Researcher: The target is a response regulator receiver from Skermanella: MQAISKIRLVHSRQAGPRPLEKPPSDKPEREPSSDVRILIVEDEAIPAMLLEEMVEDLGFLVCGKAVSGPGAVMAAEDYRPDLILMDIRLANGTDGIDAAVEIRQRWGIPSLFMSAFSDHATMTRAQAADPVGFVGKPYDDVRLRNALTAALKNMGLAEG

The starting minibinder is: PPPLINFSPGSYPALRRVMRKFIAFLKKHGHLLSRERKESFLRQLERMYRESGDELVKEAIDVVRELLR

This is the structural model for those sequences.
């Protein structure tokens, strides 16, 4: 049994966010009680592998990884995740916030930012993505679990 | 610079699984990596070792250093 799957089983919710924001038609695309699908956006390969392993230990499905803002936008379209773990600072100084804003606007997919919290201006800009939360760096399994659990609760996919 | 990851007791099983996979990858395919890619991995591993103290991370560092010789 997965810890996060236990959280989802306890709540058995249908009303939470979905990969698609359109009204349901006569055919379900994905069962709401399925594992939450997460896209990871992290430009460094080894941290990305560790984050993936930790997220999977929590019972989530990692449906993909991206290393850049433009890559994240493409991956969000292709994989239709429920949630994006978005590093604010990506390779070559590219900005995860701009990607998160675009993904939120185009598909309604929320982001949980991973950030060292460099300053107030960065945090204010990040609010433009309407994020479901933040994970401070440095993070560990406990901080990650707490942030994901809180994010899912805010999305209506879990109960605390 | 601030640490990237704080390693609690619950984080080490995931870290060690990742390190075992990564060491296996390096031993099998590391000779195909560019020098730039190896140096990038070394920087990432050295940061993780500084933050975790984990002996498998140290082993991965040693493998990358050997590949750079």
């Amino acid at each position: 049994m997965q810890a996060i799957s236990k959280i989802r089983l306890v709540h058995s919710r249908q009303a939470g966010p979905r990969p698609l924001e359109k009204p349901p038609s006569d055919k379900p695309e994905r069962e709401p009680s399925s594992d939450v699908r997460i896209l990871i956006v992290e430009d460094e390969a080894i941290p990305a592998m560790l984050l993936e392993e930790m997220v999977e230990d929590l019972g989530f499905l990692v449906c993909g990884k991206a290393v850049s803002g433009p890559g994240a936008v493409m991956a969000a379209e292709d994989y239709r995740p429920d949630l994006i773990l978005m590093d604010i600072r990506l390779a070559n100084g590219t900005d995860g916030i701009d990607a998160a804003v675009e993904i939120r606007q185009r598909w309604g997919i929320p982001s949980l930012f991973m950030s060292a919290f460099s300053d107030h201006a960065t945090m204010t800009r990040a609010q433009a993505a309407d994020p479901v939360g933040f994970v401070g760096k440095p993070y560990d399994d406990v901080r990650l679990r707490n942030a994901l659990t809180a994010a899912l609760k805010n999305m209506g996919l879990a109960e605390g | 610079p601030p640490p990237l990851i704080n390693f609690s007791p619950g984080s080490y099983p995931a870290l060690r699984r990742v390190m075992r996979k990564f060491i296996a990858f390096l031993k099998k395919h590391g000779h195909l990596l560019s020098r730039e890619r190896k140096e990038s991995f070394l920087r990432q591993l050295e940061r993780m070792y500084r933050e975790s103290g984990d002996e498998l991370v140290k082993e991965a560092i040693d493998v990358v250093r050997e590949l750079l010789r």

Where do they meet?

Modeller: The binder's N-terminal loop follows the target's P138, Y139, D140 and D141. Its two interface helices cover a hydrophobic patch formed by the target's I46, M49 and L50, flanked by acidic E44, E53 and D57. All structures and outcomes here are computed, with no experiment behind them. Each variant is built on, and compared with, the best design so far, the reference.

Researcher: The binder's N6 touches target P138 and makes a backbone hydrogen bond with Y139, S8 touches D140 and hydrogen-bonds to D141, and F41 rests on I46. Do N6F, S8R and F41Q together weaken the interaction?

Modeller: Yes, the predicted interaction is far weaker. F6 reaches target M54 and Y139, and R8 pairs with D140, but both old hydrogen bonds disappear and Q41 only grazes A45 and I46. No single substitution can be blamed.

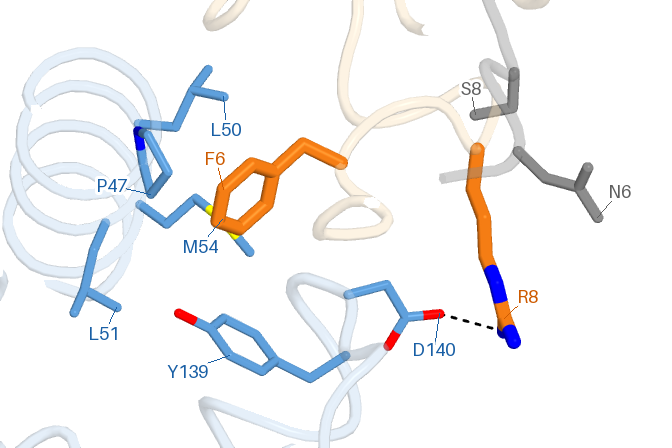
N6F and S8R near target M54, Y139 and D140, with old side chains gray, new ones orange and target residues blue. Dashes in these pictures mark polar contacts in a single prediction; some don't hold up in repeat predictions, and the text doesn't count them.

Researcher: The binder's I23 and K28 have no lasting target contact, while F41 touches I46. What is the expected outcome of I23K, K28E and F41Y?

Modeller: Probably improved binding, and this becomes the reference. Y41 keeps an aromatic ring against target I46, while K23 and E28 stay off the interface. Binder S11 loses hydrogen bonds to D141. The contacts don't explain the gain or show which substitution provides it.

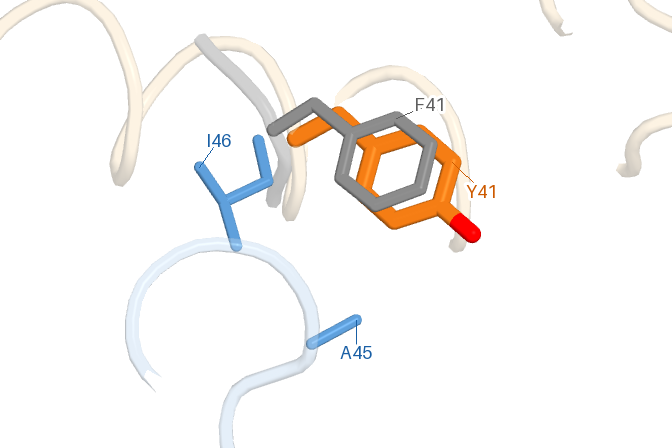
F41Y beside target A45 and I46.

Researcher: The binder's L15 sits against target L50. Characterise the effect of L15Q.

Modeller: Strongly unfavourable in the prediction. Q15 hardly reaches L50, and binder L4 loses its hold on the target too. A polar amide is probably a poor replacement for leucine's close hydrophobic fit.

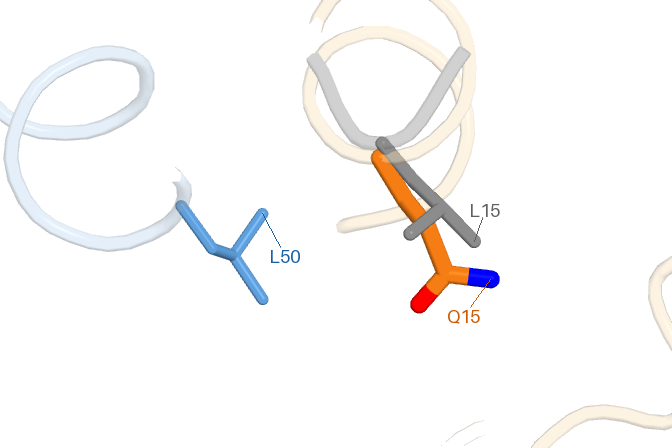
L15Q beside target L50.

Researcher: The binder's R17 forms salt bridges with target E53 and D57. How would R17N fare?

Modeller: Likely far worse than the reference. N17 touches and hydrogen-bonds to E53, but being short and neutral, it replaces neither salt bridge. That is the probable cost.

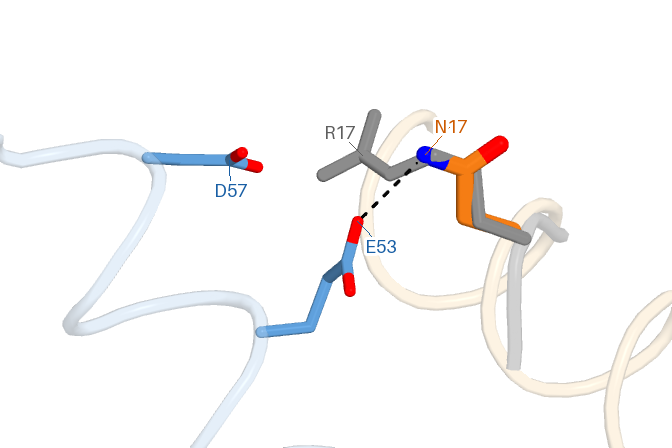
R17N with target E53 and D57.

Researcher: The binder's S11 now only brushes target M54, D140 and D141. R17 has its salt bridges, and K21 also pairs with E53. What do S11V, R17F and K21P do to affinity?

Modeller: They lower predicted affinity sharply, and no reliable binding pose emerges. Two positive charges facing the target's acids are gone, and proline may disrupt the first helix, though these effects can't be separated.

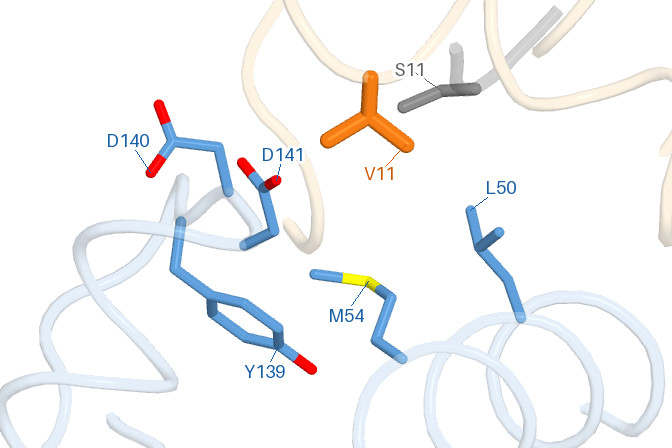
S11V near target L50, M54, D140 and D141.

Researcher: Is R17M, again replacing the partner of target E53 and D57, harmful or helpful?

Modeller: Very harmful, as modelled. M17 lies against E53, and binder F22 gains contact with target M49, but the salt bridges are lost. A long, flexible side chain apparently isn't enough without the charge.

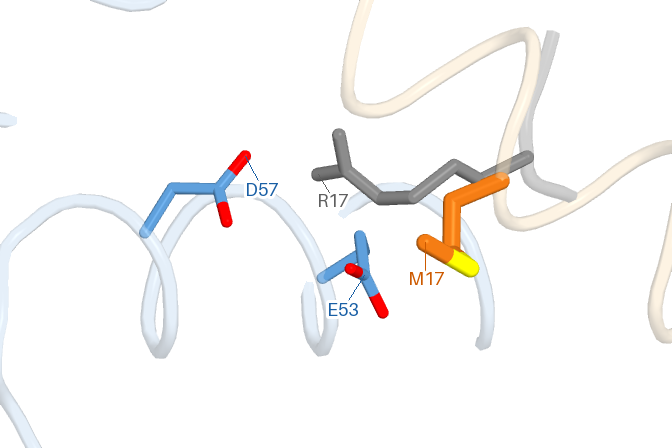
R17M with target E53 and D57.

Researcher: The binder's L4 touches target P47 and K137 and bonds to Y139 backbone to backbone. A14 skims L50, E53, M54 and D57, and F22 rests on I46. Do L4F, A14N and F22A weaken the interaction?

Modeller: Yes, greatly, by prediction. F4 keeps only P47, N14 meets M54, and A22 has no lasting target contact. Removing a ring from the hydrophobic patch plausibly contributes, as may the loop's lost contacts.

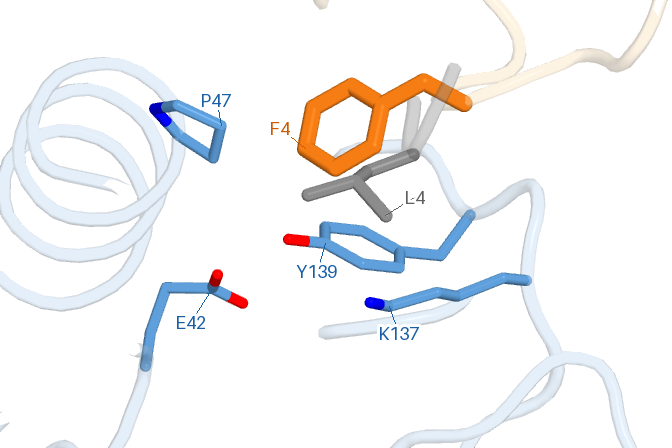
L4F near target P47, K137 and Y139.

Researcher: What should we expect from N6Y alone, where the binder's asparagine touches target P138 and shares a backbone hydrogen bond with Y139?

Modeller: Probably diminished binding. Y6 only grazes P138, Y139 and D140, and both it and binder L4 lose their backbone bonds to Y139. The bulky ring may keep the loop from settling along the target.

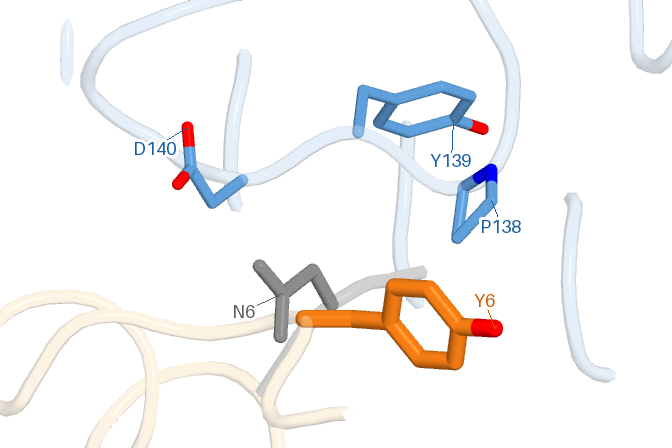
N6Y beside target P138, Y139 and D140.

Researcher: The binder's S8 hydrogen-bonds to target D141, L15 touches L50, and V18 nestles among M49, L50 and E53. Characterise S8E, L15A and V18I together.

Modeller: Highly unfavourable in the prediction, with no dependable placement of the binder. Glutamate could be repelled by the target's aspartates, while the other two substitutions reshape the surface over L50. Any of them might matter.

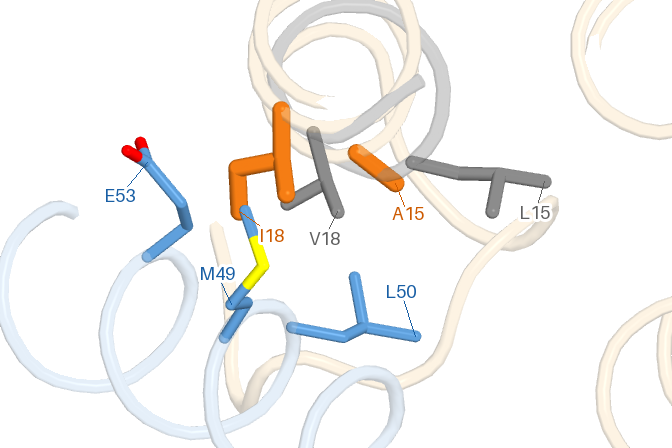
V18I and L15A, overlaid on the earlier pose, by target M49, L50 and E53.

Researcher: The binder's Q44 touches target E44 and I46 and hydrogen-bonds to the I46 backbone. L4 holds P47, K137 and Y139, and S8 bonds to D141. How would L4A, S8D and Q44W fare?

Modeller: Likely far worse than the reference, and the pose is too uncertain to read contacts from. Possible causes are a smaller loop side chain, another acid facing D141, and a bulky ring replacing a hydrogen-bonding amide.

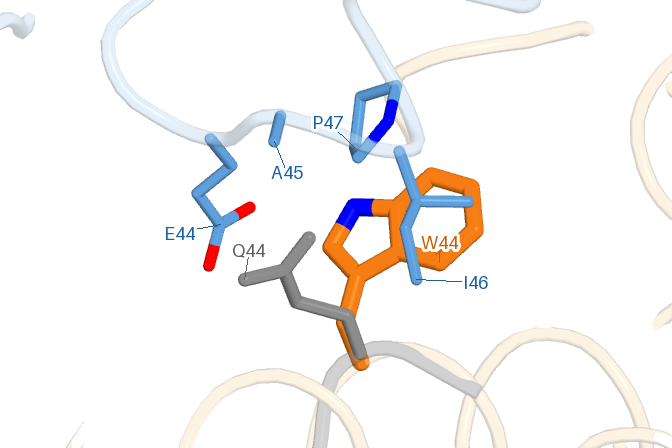
Q44W, overlaid on the earlier pose, by target E44, I46 and P47.

Researcher: What does R17Y do to affinity, with a ring replacing the binder arginine that bridges target E53 and D57?

Modeller: It lowers predicted affinity greatly. Y17 touches target K27 and E53, but both bridges vanish, as does binder K21's bridge to E53. Asparagine, methionine and tyrosine all keep some contact with E53, so missing charge is the likeliest shared problem.

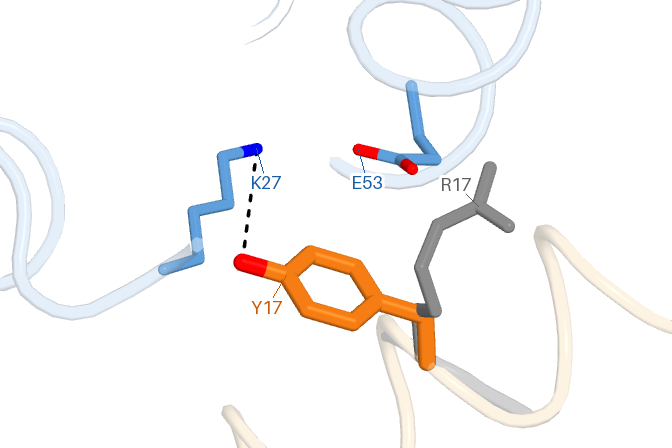
R17Y with target K27 and E53.

Researcher: The binder's R47 forms a salt bridge with target E44, L15 touches L50, and L4 holds P47, K137 and Y139. Are L4I, L15F and R47Y harmful or helpful?

Modeller: Very harmful, according to the model. I4 retains only target P47, F15 scarcely meets L50, and Y47 has no persistent partner. Binder Y41 also shifts from I46 to A45. A larger hydrophobic residue evidently doesn't guarantee better packing, though the losses can't be apportioned.

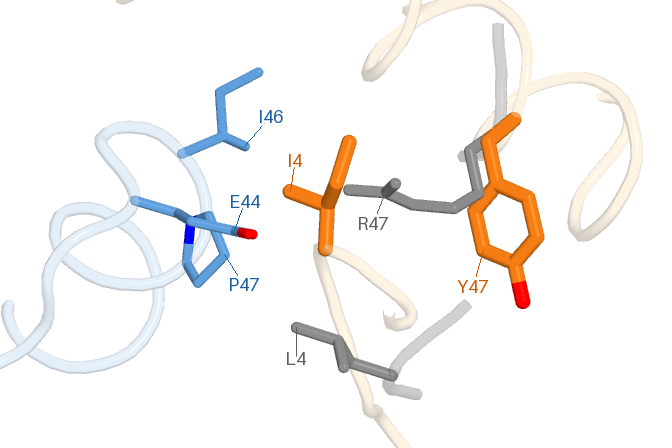
L4I and R47Y near target E44, I46 and P47.

Researcher: The binder's L4 and N6 both bond to the backbone of target Y139, with L4 touching P47 and K137 and N6 touching P138. Y41 rests on I46. Do L4K, N6P and Y41L weaken the interaction?

Modeller: Yes, it is predicted to weaken. P6 keeps P138 and L41 keeps I46, but K4 has no stable contact, and both backbone bonds go. Proline has no backbone NH to donate, which may be part of the reason.

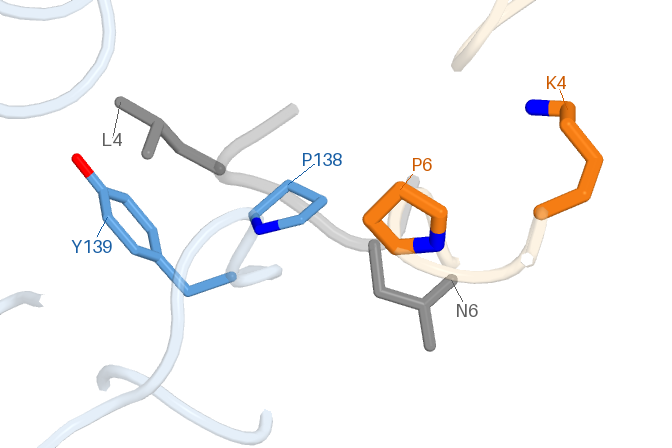
L4K and N6P near target P138 and Y139.

Researcher: What is the expected outcome of L4K, F22G and Y41L? Binder L4 holds target P47, K137 and Y139, and both rings touch I46.

Modeller: Probably greatly diminished binding, without a trustworthy pose. The previous variant shares two of these substitutions and suffers less, which casts suspicion on F22G, although N6P also differs. Glycine offers I46 no side chain and tends to loosen helices.

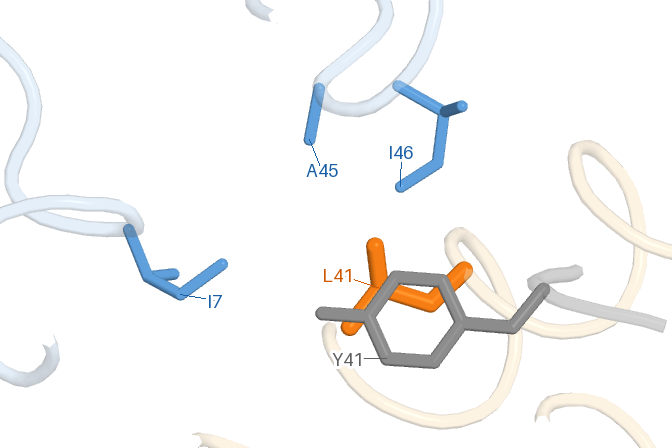
Y41L near target A45 and I46.

Researcher: Characterise Q44M, where the binder's glutamine touches target E44 and I46 and hydrogen-bonds to the I46 backbone.

Modeller: Strongly unfavourable for predicted binding. M44 touches target E44, I46 and P47, but its side chain can't supply that hydrogen bond. Binder R47 also loses its bridge to E44, and Y41 leaves I46. The amide probably helps position the second helix.

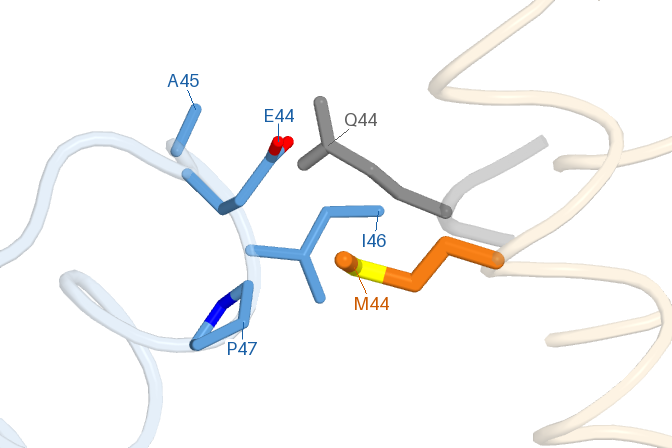
Q44M with target E44, I46 and P47.

Researcher: The binder's S11 brushes target M54, D140 and D141, A14 skims L50, E53, M54 and D57, and R17 bridges E53 and D57. How would S11Y, A14R and R17E fare?

Modeller: Likely far worse than the reference, with no credible pose. R17E puts a negative charge opposite two acids, a plausible cause given the other results there. The group says little about the other two substitutions individually.

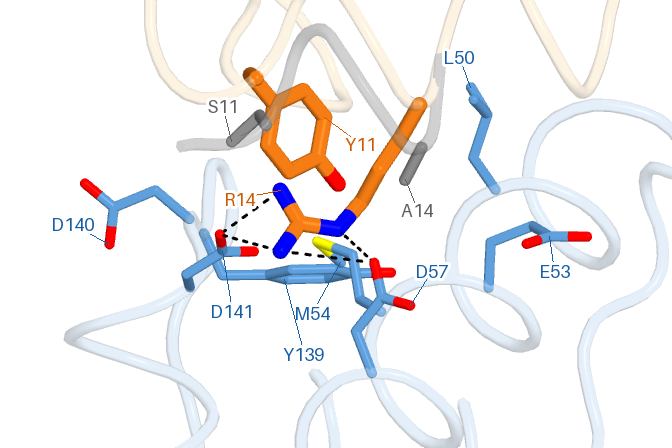
A14R and S11Y near target L50, E53, M54, D57 and D140.

Researcher: What do S11G, A14S and Y41L do to affinity? Binder S11 and A14 make only those glancing contacts, and Y41 rests on target I46.

Modeller: They lower it greatly in the prediction. S14 touches target E53 and hydrogen-bonds to D57, L41 keeps I46, and G11 just skims D141. Binder S8 loses its bond to D141, and M48 its contact with L50. Glycine and serine may also make the first helix less stable.

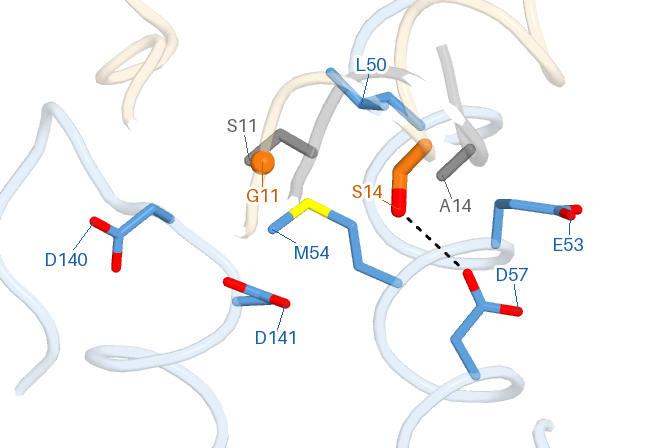
A14S and S11G near target E53, D57 and D141.

Researcher: Is S11Y alone harmful or helpful, given the binder serine's faint contact with target M54, D140 and D141?

Modeller: Helpful, as predicted, and it becomes the reference. Y11 lies against target L50, M54 and D140, with a backbone hydrogen bond to D141. The ring probably covers hydrophobic surface that serine can't reach. The binder's loop rearranges: L4 lets go, while I5 and F7 meet P138, and F7 also meets D140. The earlier loss with S11Y therefore probably comes from its companions.

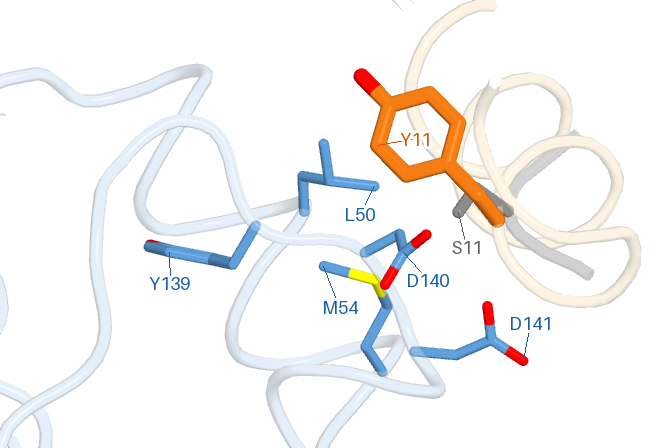
S11Y with target L50, M54, D140 and D141.

Researcher: The binder's V18 sits among target M49, L50 and E53. Does V18L weaken the interaction?

Modeller: Yes, the predicted weakening is large. L18 touches the same three residues, but the loop shifts, and binder I5 and F7 lose their recent contacts with P138 and D140. The larger side chain may crowd a snug spot, though the contacts don't establish that.

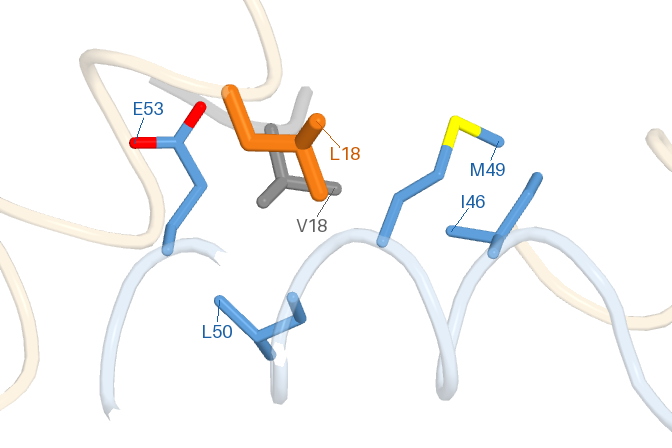
V18L with target M49, L50 and E53.

Researcher: Which design is best overall?

Modeller: The one carrying I23K, K28E, F41Y and S11Y. It is predicted to bind far better than the start, with a confidently modelled interface: PPPLINFSPGYYPALRRVMRKFKAFLKEHGHLLSRERKESYLRQLERMYRESGDELVKEAIDVVRELLR

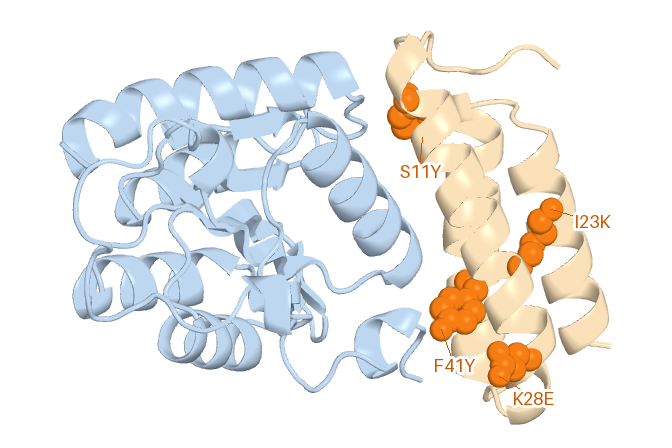
The final complex, with the target pale blue, the binder pale orange and side chains that differ from the start as orange spheres.

Researcher: What does this target want from a binder?

Modeller: The predictions favour a closely fitted hydrophobic centre with charged edges. On the binder, Y11, L15 and V18 cover target L50, with tyrosine at 11 also reaching M54. F22, Y41, L45 and M48 surround target I46. Binder R17 pairs with target E53 and D57, supported by K21 at E53, while R47 pairs with E44. Binder Q44 supplies an amide for the I46 backbone. In the binder's loop, I5 and F7 rest on target P138, and S8 hydrogen-bonds to D140 and D141.

Single substitutions argue against removing the charge at binder position 17, putting glutamine at 15, enlarging 18 to leucine, losing the amide at 44, or placing tyrosine at 6. With less certainty, because the evidence comes from combinations, the predictions also discourage acids at 8, small residues at 22, and proline or glycine in the first helix.